Student: The target is a DUF3343 domain-containing protein from Clostridium: MDKYYILVFNNTHEAMKAESVCKSEKIKPTMMPTPSYITKSCGISLKVDEIQFKNVKELINNEKFTIKSIYLKDKTSYCEVSI

The starting nanobody is: EVQLVESGGGLVQAGDSLRLSCTASGRTGSIAFWAWFRQAPGKEREFVSVIRVRDGRTDYADSVRGRFSISADSAKNTVYLQMNSLKPEDTAVYYCAVLVTVYDEGLPFPEFERHWGQGTQVTVSS

Co-folded model of the target and the binder:
């Protein structure tokens, strides 16, 4: 299964903060180039697997770090998701 | 494989300036971002500054914004950190880092690998 979430950021320092917060909570996101179909970003995204996304969503809702948007990637399709 | 060598650290007084350099060797063509991090005694390594290779866009940690300036010289495979108005709180080992784009045949999208230098000590006395 190729299902995962992509966190998108407005600027690089927020991407770096998000990675740091995730690691401190024992979540291991993968840094990746922001996919070309996602416009207006800092160019650094975090890939989070489906299992860990519930925990990452809690961190975002508790304002531990700031994101611009979230995309769900499912094989060849993608869609923006909320909350 | 990328290798990074920092230089330019030293002992200075508060208010002084210092310029760090970091030169990359090896497979440097896939470097997408240059960054500086720092680690003070007893603390975790923290982000300082970044420059995006393709267009030169920069960003900074709030604690150094307005005082530090990052720049790159692609012809020399070198990144610089100009540190002005230094404070004792800036005392740390400064690490150069790069984000290298890695393409793997088994991955749906490329990933970043982060490579670190060995660090250079900056000490700011009051």
């Amino acid at each position: 299964m190729d299902k995962y979430y992509i966190l998108v950021f407005n600027n690089t320092h927020e991407a770096m903060k998000a990675e740091s917060v995730c690691k401190s909570e024992k979540i291991k996101p993968t840094m990746m180039p922001t996919p070309s179909y996602i416009t207006k970003s800092c160019g650094i995204s975090l890939k989070v697997d489906e299992i860990q996304f519930k925990n990452v969503k809690e961190l975002i809702n508790n304002e531990k770090f700031t994101i611009k948007s979230i995309y769900l990637k499912d094989k060849t399709s993608y869609c923006e998701v909320s909350i | 494989e990328v290798q990074l060598v920092e230089s330019g650290g030293g002992l200075v007084q508060a208010g002084d300036s210092l310029r760090l350099s970091c030169t990359a060797s090896g497979r440097t063509g896939s470097i997408a971002f240059w960054a500086w991090f720092r680690q003070a005694p007893g603390k975790e390594r923290e982000f300082v500054s970044v420059i995006r290779v393709r267009d030169g866009r920069t960003d900074y940690a709030d604690s150094v914004r307005g005082r530090f300036s990052i720049s790159a010289d692609s012809a020399k495979n070198t990144v610089y950190l100009q540190m002005n108005s230094l404070k004792p709180e800036d005392t740390a080992v400064y690490y150069c880092a790069v984000l290298v784009t890695v393409y793997d045949e088994g991955l749906p999208f490329p990933e970043f690998e982060r490579h670190w230098g060995q660090g250079t000590q900056v000490t700011v006395s009051s």

Where do they meet?

Tutor: CDR2 and the framework face the target's helix around Thr12, His13 and Met16, while CDR3 lies along its strand from Thr30 to Pro33. Numbering is sequential along each chain, with no antibody scheme. All structures and outcomes here come from prediction, and none from measurement. Mutated residues are always the nanobody's, and the partners they contact are the target's.

Student: Take tyrosine in place of Phe33, lysine in place of Arg57 and serine in place of Phe112.

Tutor: Phe33 touches target Ile44, and Arg57 hydrogen-bonds to Asn10's backbone. Phe112 pairs backbones with Met31 and rests against Met31, Met32, Pro33 and Ile44. The modelled interface deteriorates sharply, with no reliable placement. Losing the ring from that hydrophobic patch is a plausible cause.

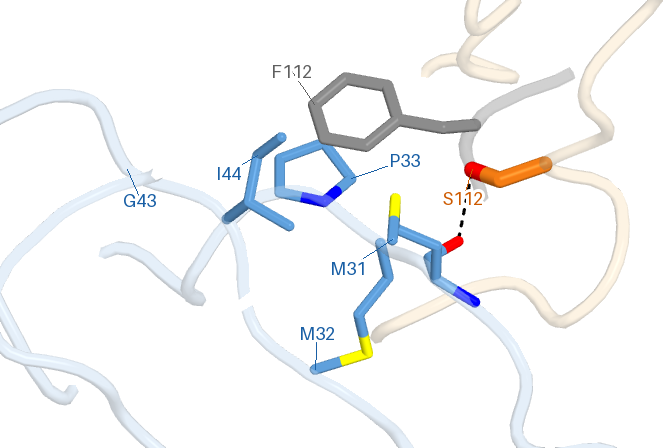
Serine in place of Phe112 near target Met31, Pro33 and Ile44, with the old side chain gray, the new orange and the target blue. Here and below, any dashes link polar atoms that lie close in one sampled model; only those that persist from model to model count as bonds in the text.

Student: And methionine in place of Phe33, phenylalanine in place of Arg52 and glutamate in place of Asp59?

Tutor: Phe33 meets Ile44, Arg52 bonds to Cys42's backbone, and Asp59 bonds to His13's side chain and the Thr12 and His13 backbones. The mutant comes out behind in the prediction. Met33 keeps Ile44, but Phe52 only grazes Thr12 and Glu59 shifts toward Asn11 and Thr12. The lost hydrogen bonds may matter.

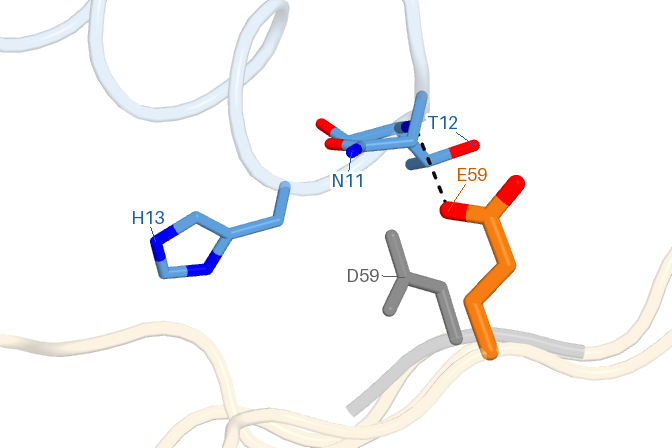
Glutamate in place of Asp59, beside target Asn11, Thr12 and His13.

Student: What about serine in place of Phe109, valine in place of Glu111 and serine in place of Phe112?

Tutor: Phe109 contacts target Tyr4, Met32 and Lys73, Glu111 contacts Thr30, and Phe112 covers the hydrophobic patch. This is computed to be strongly unfavorable. Ser109 makes little contact and Val111 keeps Thr30. Ser112 holds the backbone bond but loses Pro33 and Ile44, suggesting that backbone pairing alone is insufficient.

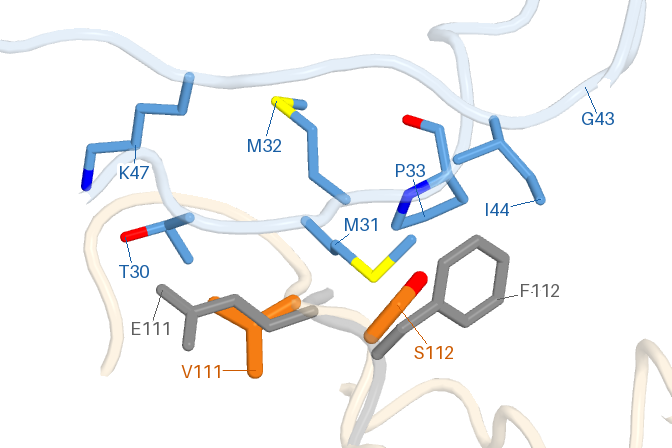
Serine in place of Phe112 and valine in place of Glu111, along target Thr30 to Pro33.

Student: Histidine in place of Pro110, with glycine in place of Arg114?

Tutor: Pro110 sits against target Pro33, and Arg114 forms a salt bridge with Glu19, though near positive Lys23. The modelled interaction gets far weaker, and the docking is uncertain. Removing proline and adding glycine could loosen the loop, besides sacrificing the bridge.

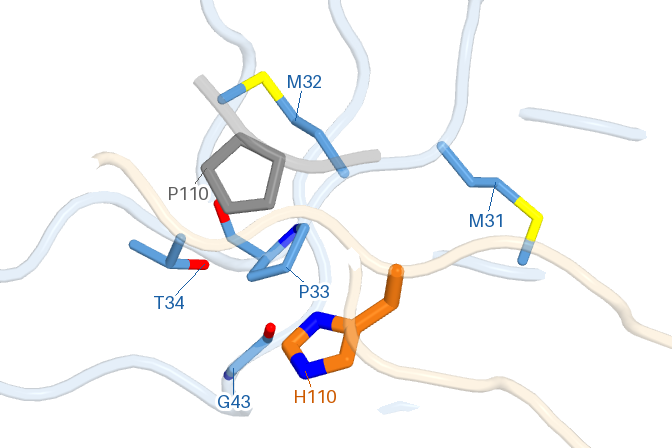
Histidine in place of Pro110, overlaid on the incumbent's pose near target Pro33.

Student: Asparagine in place of Val50, with valine in place of Phe112?

Tutor: Val50 touches target Thr12, and Phe112 the patch around Met31. The change is predicted to weaken binding. Asn50 hydrogen-bonds to Thr12 and Val112 keeps the same partners, but the nanobody's Asp59 loses its bonds to the target backbone. That loss, or valine's smaller surface, could be responsible.

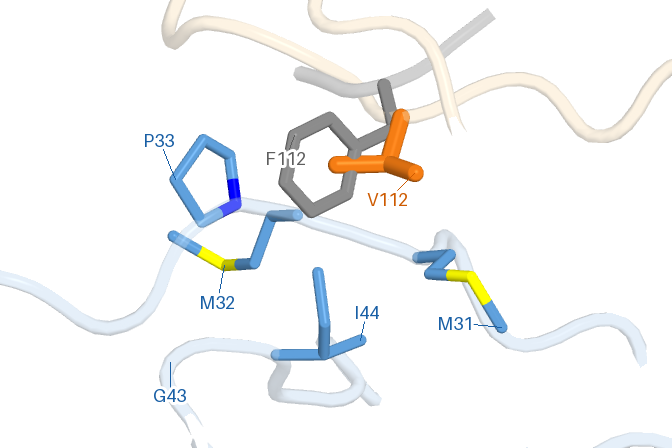
Valine in place of Phe112, by target Met31, Pro33 and Ile44.

Student: How does glycine in place of Arg52 fare with glutamine in place of Arg114?

Tutor: These arginines bond to target Cys42 and Glu19, respectively. The mutant falls far behind in the prediction and has no dependable pose. Neutral glutamine cannot form the salt bridge, though glycine may also contribute.

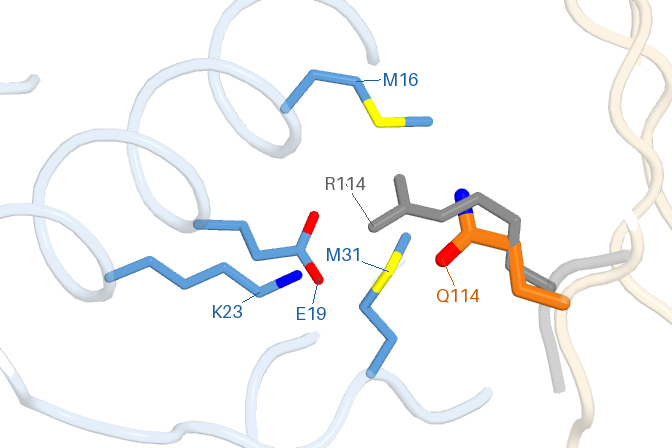
Glutamine in place of Arg114, overlaid on the incumbent's pose near target Glu19 and Lys23.

Student: Isoleucine in place of Arg57, alanine in place of Thr101 and aspartate in place of Glu111?

Tutor: Arg57 bonds to target Asn10, Thr101 brushes Pro33, and Glu111 lies against Thr30. The combination is computed to be very unfavorable, leaving the placement unresolved. These modest contacts don't explain so large a drop.

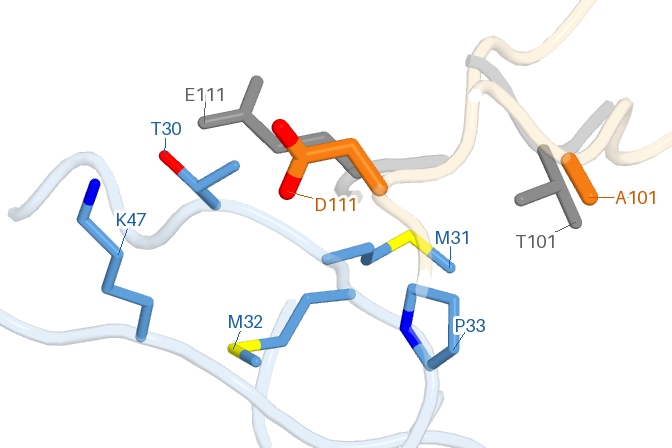
Aspartate in place of Glu111 and alanine in place of Thr101, overlaid on the incumbent's pose near target Thr30 and Pro33.

Student: Asparagine in place of Arg52, tryptophan in place of Pro108 and alanine in place of Arg114?

Tutor: The arginines hold target Cys42 and Glu19, while Pro108 skims Tyr4. The modelled interface deteriorates greatly, with no trustworthy arrangement. Every mutant lacking Arg114 so far does this, which implicates its salt bridge without isolating it.

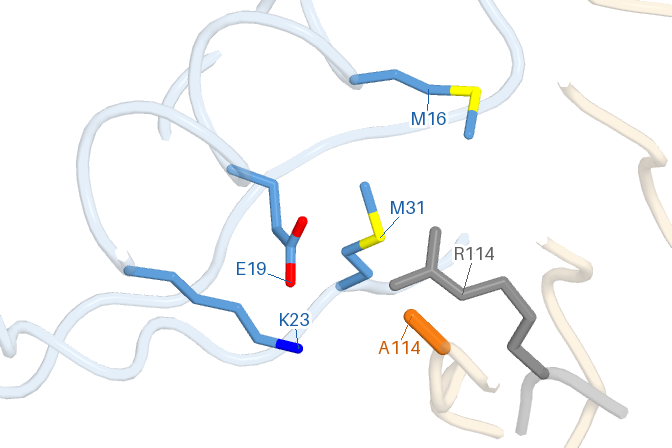
Alanine in place of Arg114, near target Glu19 and Lys23.

Student: Glutamate in place of Phe33, tyrosine in place of Phe109 and methionine in place of Glu111?

Tutor: The old residues touch target Ile44, the area around Tyr4, and Thr30, respectively. The modelled interaction gets weaker. Those contacts largely persist, though Tyr109 trades Lys73 for Lys47, and CDR2 loses bonds to the Cys42 and His13 backbones. A charge against hydrophobic Ile44 may be costly.

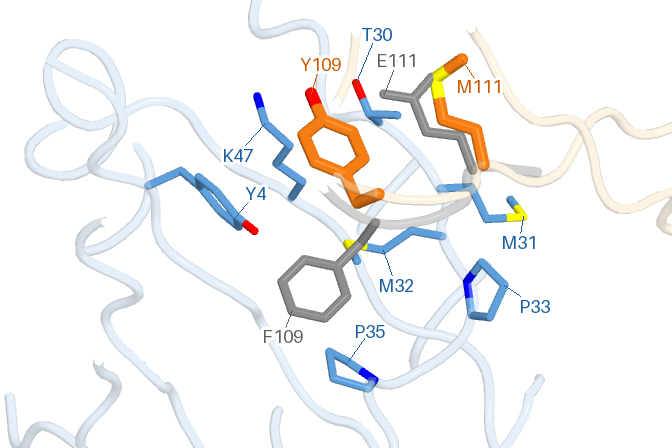
Tyrosine in place of Phe109 and methionine in place of Glu111, near target Tyr4, Thr30 and Lys47.

Student: Methionine in place of Phe33, valine in place of Thr101 and valine in place of Phe112?

Tutor: Both phenylalanines contact target Ile44, and Thr101 just reaches Pro33. Binding is predicted to weaken greatly, and no clear pose emerges. Met33 and Val112 each appeared in milder setbacks, so removing both rings together may leave Ile44 poorly covered.

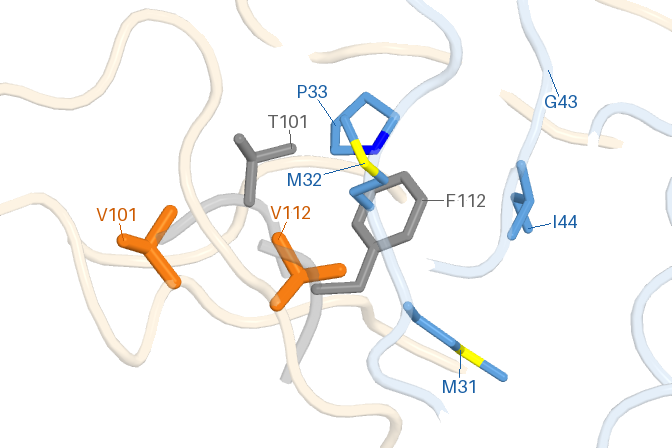
Valine in place of both Phe112 and Thr101, near target Pro33 and Ile44.

Student: Histidine in place of Arg57, asparagine in place of Asp59 and methionine in place of Phe112?

Tutor: Arg57 bonds to target Asn10, Asp59 to Thr12 and His13, and Phe112 spans Met31 to Ile44. This comes out far behind in the prediction. His57 loses contact, Asn59 forms no hydrogen bonds, and Met112 misses Ile44. Both the helix and the patch seem less well held.

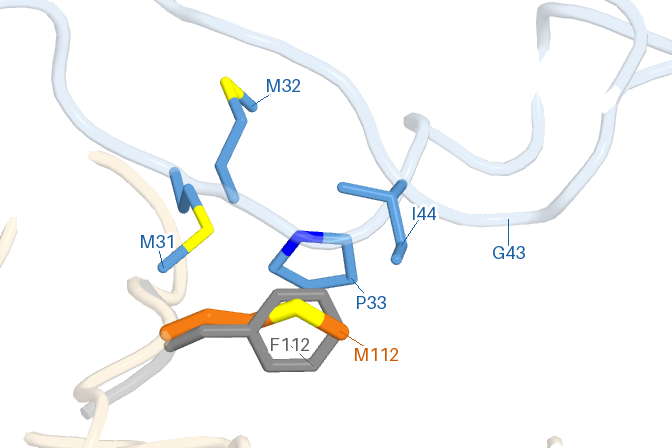
Methionine in place of Phe112, near target Met31, Pro33 and Ile44.

Student: Tryptophan in place of Thr101, methionine in place of Phe109 and aspartate in place of Phe112?

Tutor: Thr101 grazes target Pro33, and both phenylalanines lean on Met32 and its surroundings. The modelled interface deteriorates severely, and the pose is undetermined. Aspartate is probably ill suited to a hydrophobic patch, where its charge would lose contact with water.

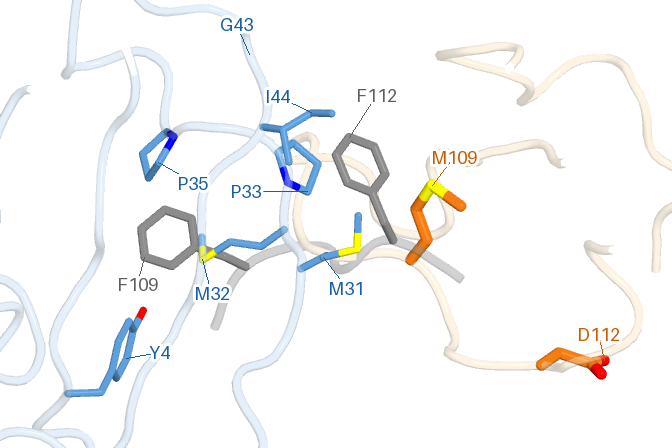
Methionine in place of Phe109 and aspartate in place of Phe112, overlaid on the incumbent's pose near target Tyr4, Met32 and Ile44.

Student: Glutamate in place of both Asp59 and Phe109?

Tutor: Asp59 bonds to target Thr12 and His13, and Phe109 touches Tyr4, Met32 and Lys73. The modelled interface improves, making this the incumbent. Glu59 keeps the backbone bonds, while Glu109 retains Met32 and forms a salt bridge with Lys73. That charge pairing is a likely contributor.

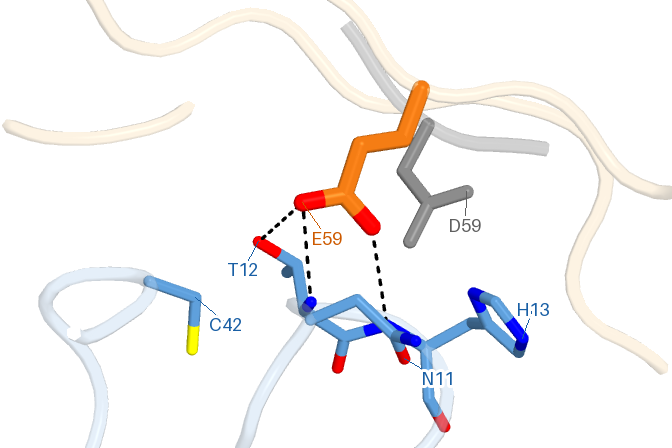
Glutamate in place of Asp59, near target Asn11, Thr12 and His13.

Student: From there, tyrosine in place of Phe33, serine in place of Arg57 and aspartate in place of Glu59?

Tutor: Phe33 touches target Ile44, Arg57 now only brushes Asn10, and Glu59 holds the start of the helix. The mutant comes out ahead in the prediction and becomes the incumbent. Tyr33 keeps Ile44, Ser57 has no stable partner, and Asp59 regains the His13 side-chain bond. The shorter acid may fit better, though the mutations share the credit.

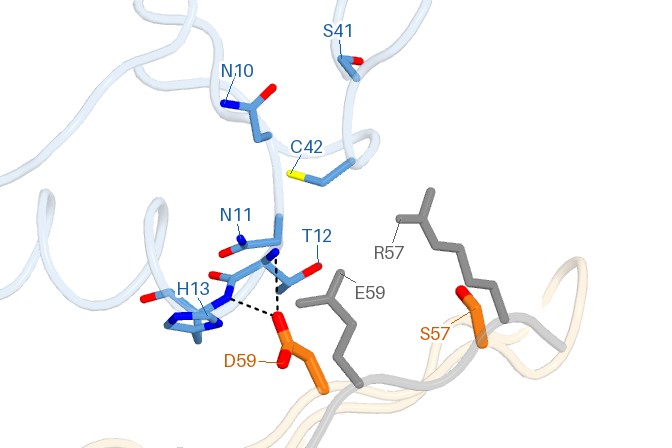
Aspartate in place of Glu59 and serine in place of Arg57, near target Asn10, Thr12 and His13.

Student: Valine in place of Arg52, with phenylalanine in place of Leu99?

Tutor: Arg52 now only skims target Cys42 and Gly43, and Leu99 contacts Met31. The modelled interaction is essentially unchanged, so the incumbent stays. Val52 loses contact, while Phe99 adds Met16 and Ile44. Either the effects cancel or neither matters much.

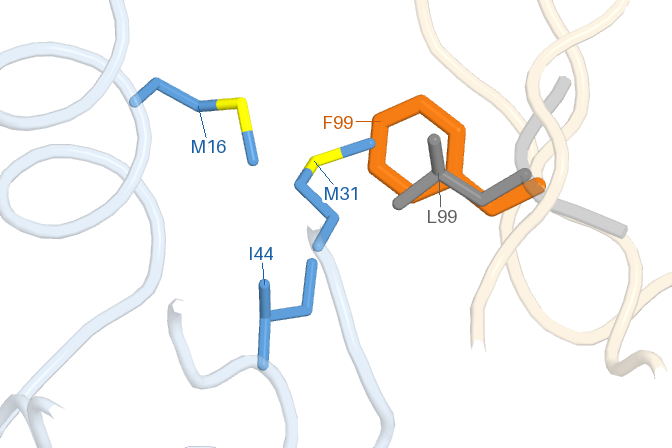
Phenylalanine in place of Leu99, among target Met16, Met31 and Ile44.

Student: Phenylalanine in place of Tyr33, isoleucine in place of Ser57 and proline in place of Glu109?

Tutor: Tyr33 touches target Ile44, Ser57 is free, and Glu109 pairs with Lys73. This is computed to be unfavorable. Phe33 and Ile57 leave their contacts unchanged, whereas Pro109 touches Tyr4 and Met32 without the salt bridge, the likeliest cost.

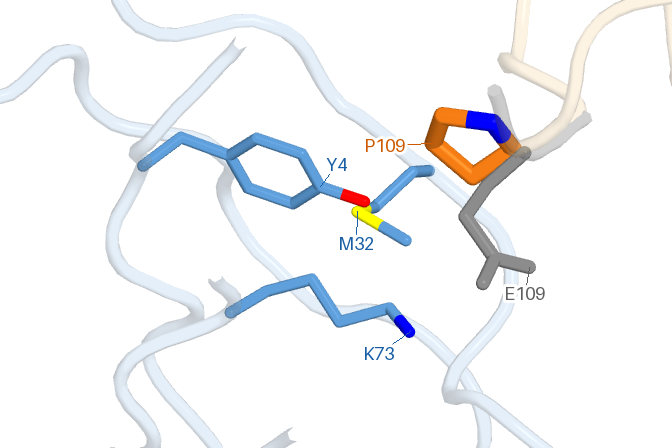
Proline in place of Glu109, near target Tyr4, Met32 and Lys73.

Student: Asparagine in place of Ser30, serine in place of Gly56 and lysine in place of Glu113?

Tutor: None has a lasting target contact. The change is predicted to strengthen binding, giving a new incumbent. The replacements have no steady partners either, so their contacts don't explain the gain.

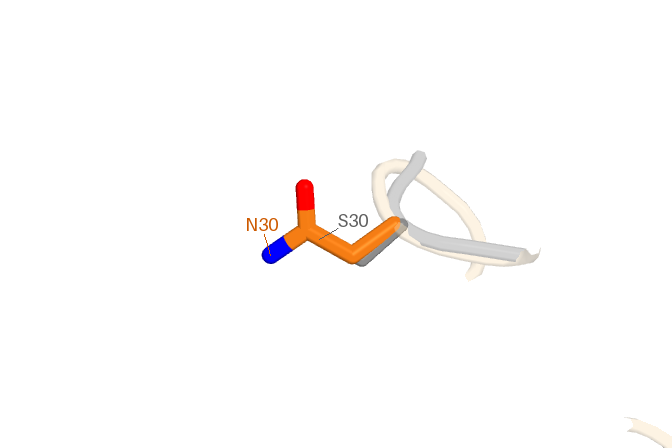
Asparagine in place of Ser30, with no target residue close enough to draw.

Student: Which design is best overall?

Tutor: This latest one, with a confidently modelled interface, comes out far ahead of the start. It carries Asn30, Tyr33, Ser56, Ser57, Glu109 and Lys113, with Asp59 restored: EVQLVESGGGLVQAGDSLRLSCTASGRTGNIAYWAWFRQAPGKEREFVSVIRVRDSSTDYADSVRGRFSISADSAKNTVYLQMNSLKPEDTAVYYCAVLVTVYDEGLPEPEFKRHWGQGTQVTVSS

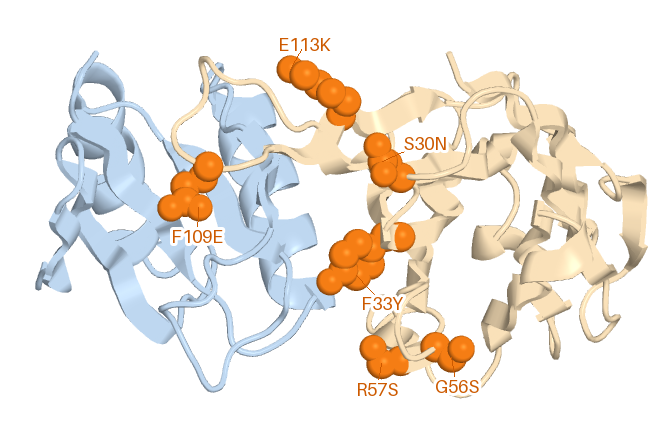
The final complex, with the target pale blue, the nanobody pale orange and side chains differing from the start as orange spheres.

Student: So what does this target want?

Tutor: The predictions favor Phe112 pairing backbones with target Met31 and covering the hydrophobic patch out to Ile44, flanked by Pro110 and an aromatic residue at nanobody position 33. They favor an acid at 59, here aspartate, for the target's Thr12 and His13. Complementary charges complete the site: Glu109 with target Lys73, Glu111 with target Lys47 and Arg114 with target Glu19. Nanobody positions 52 and 57 appear more tolerant. Avoid shrinking or charging Phe112, or neutralizing Asp59 or Arg114, bearing in mind that each was changed only alongside other mutations.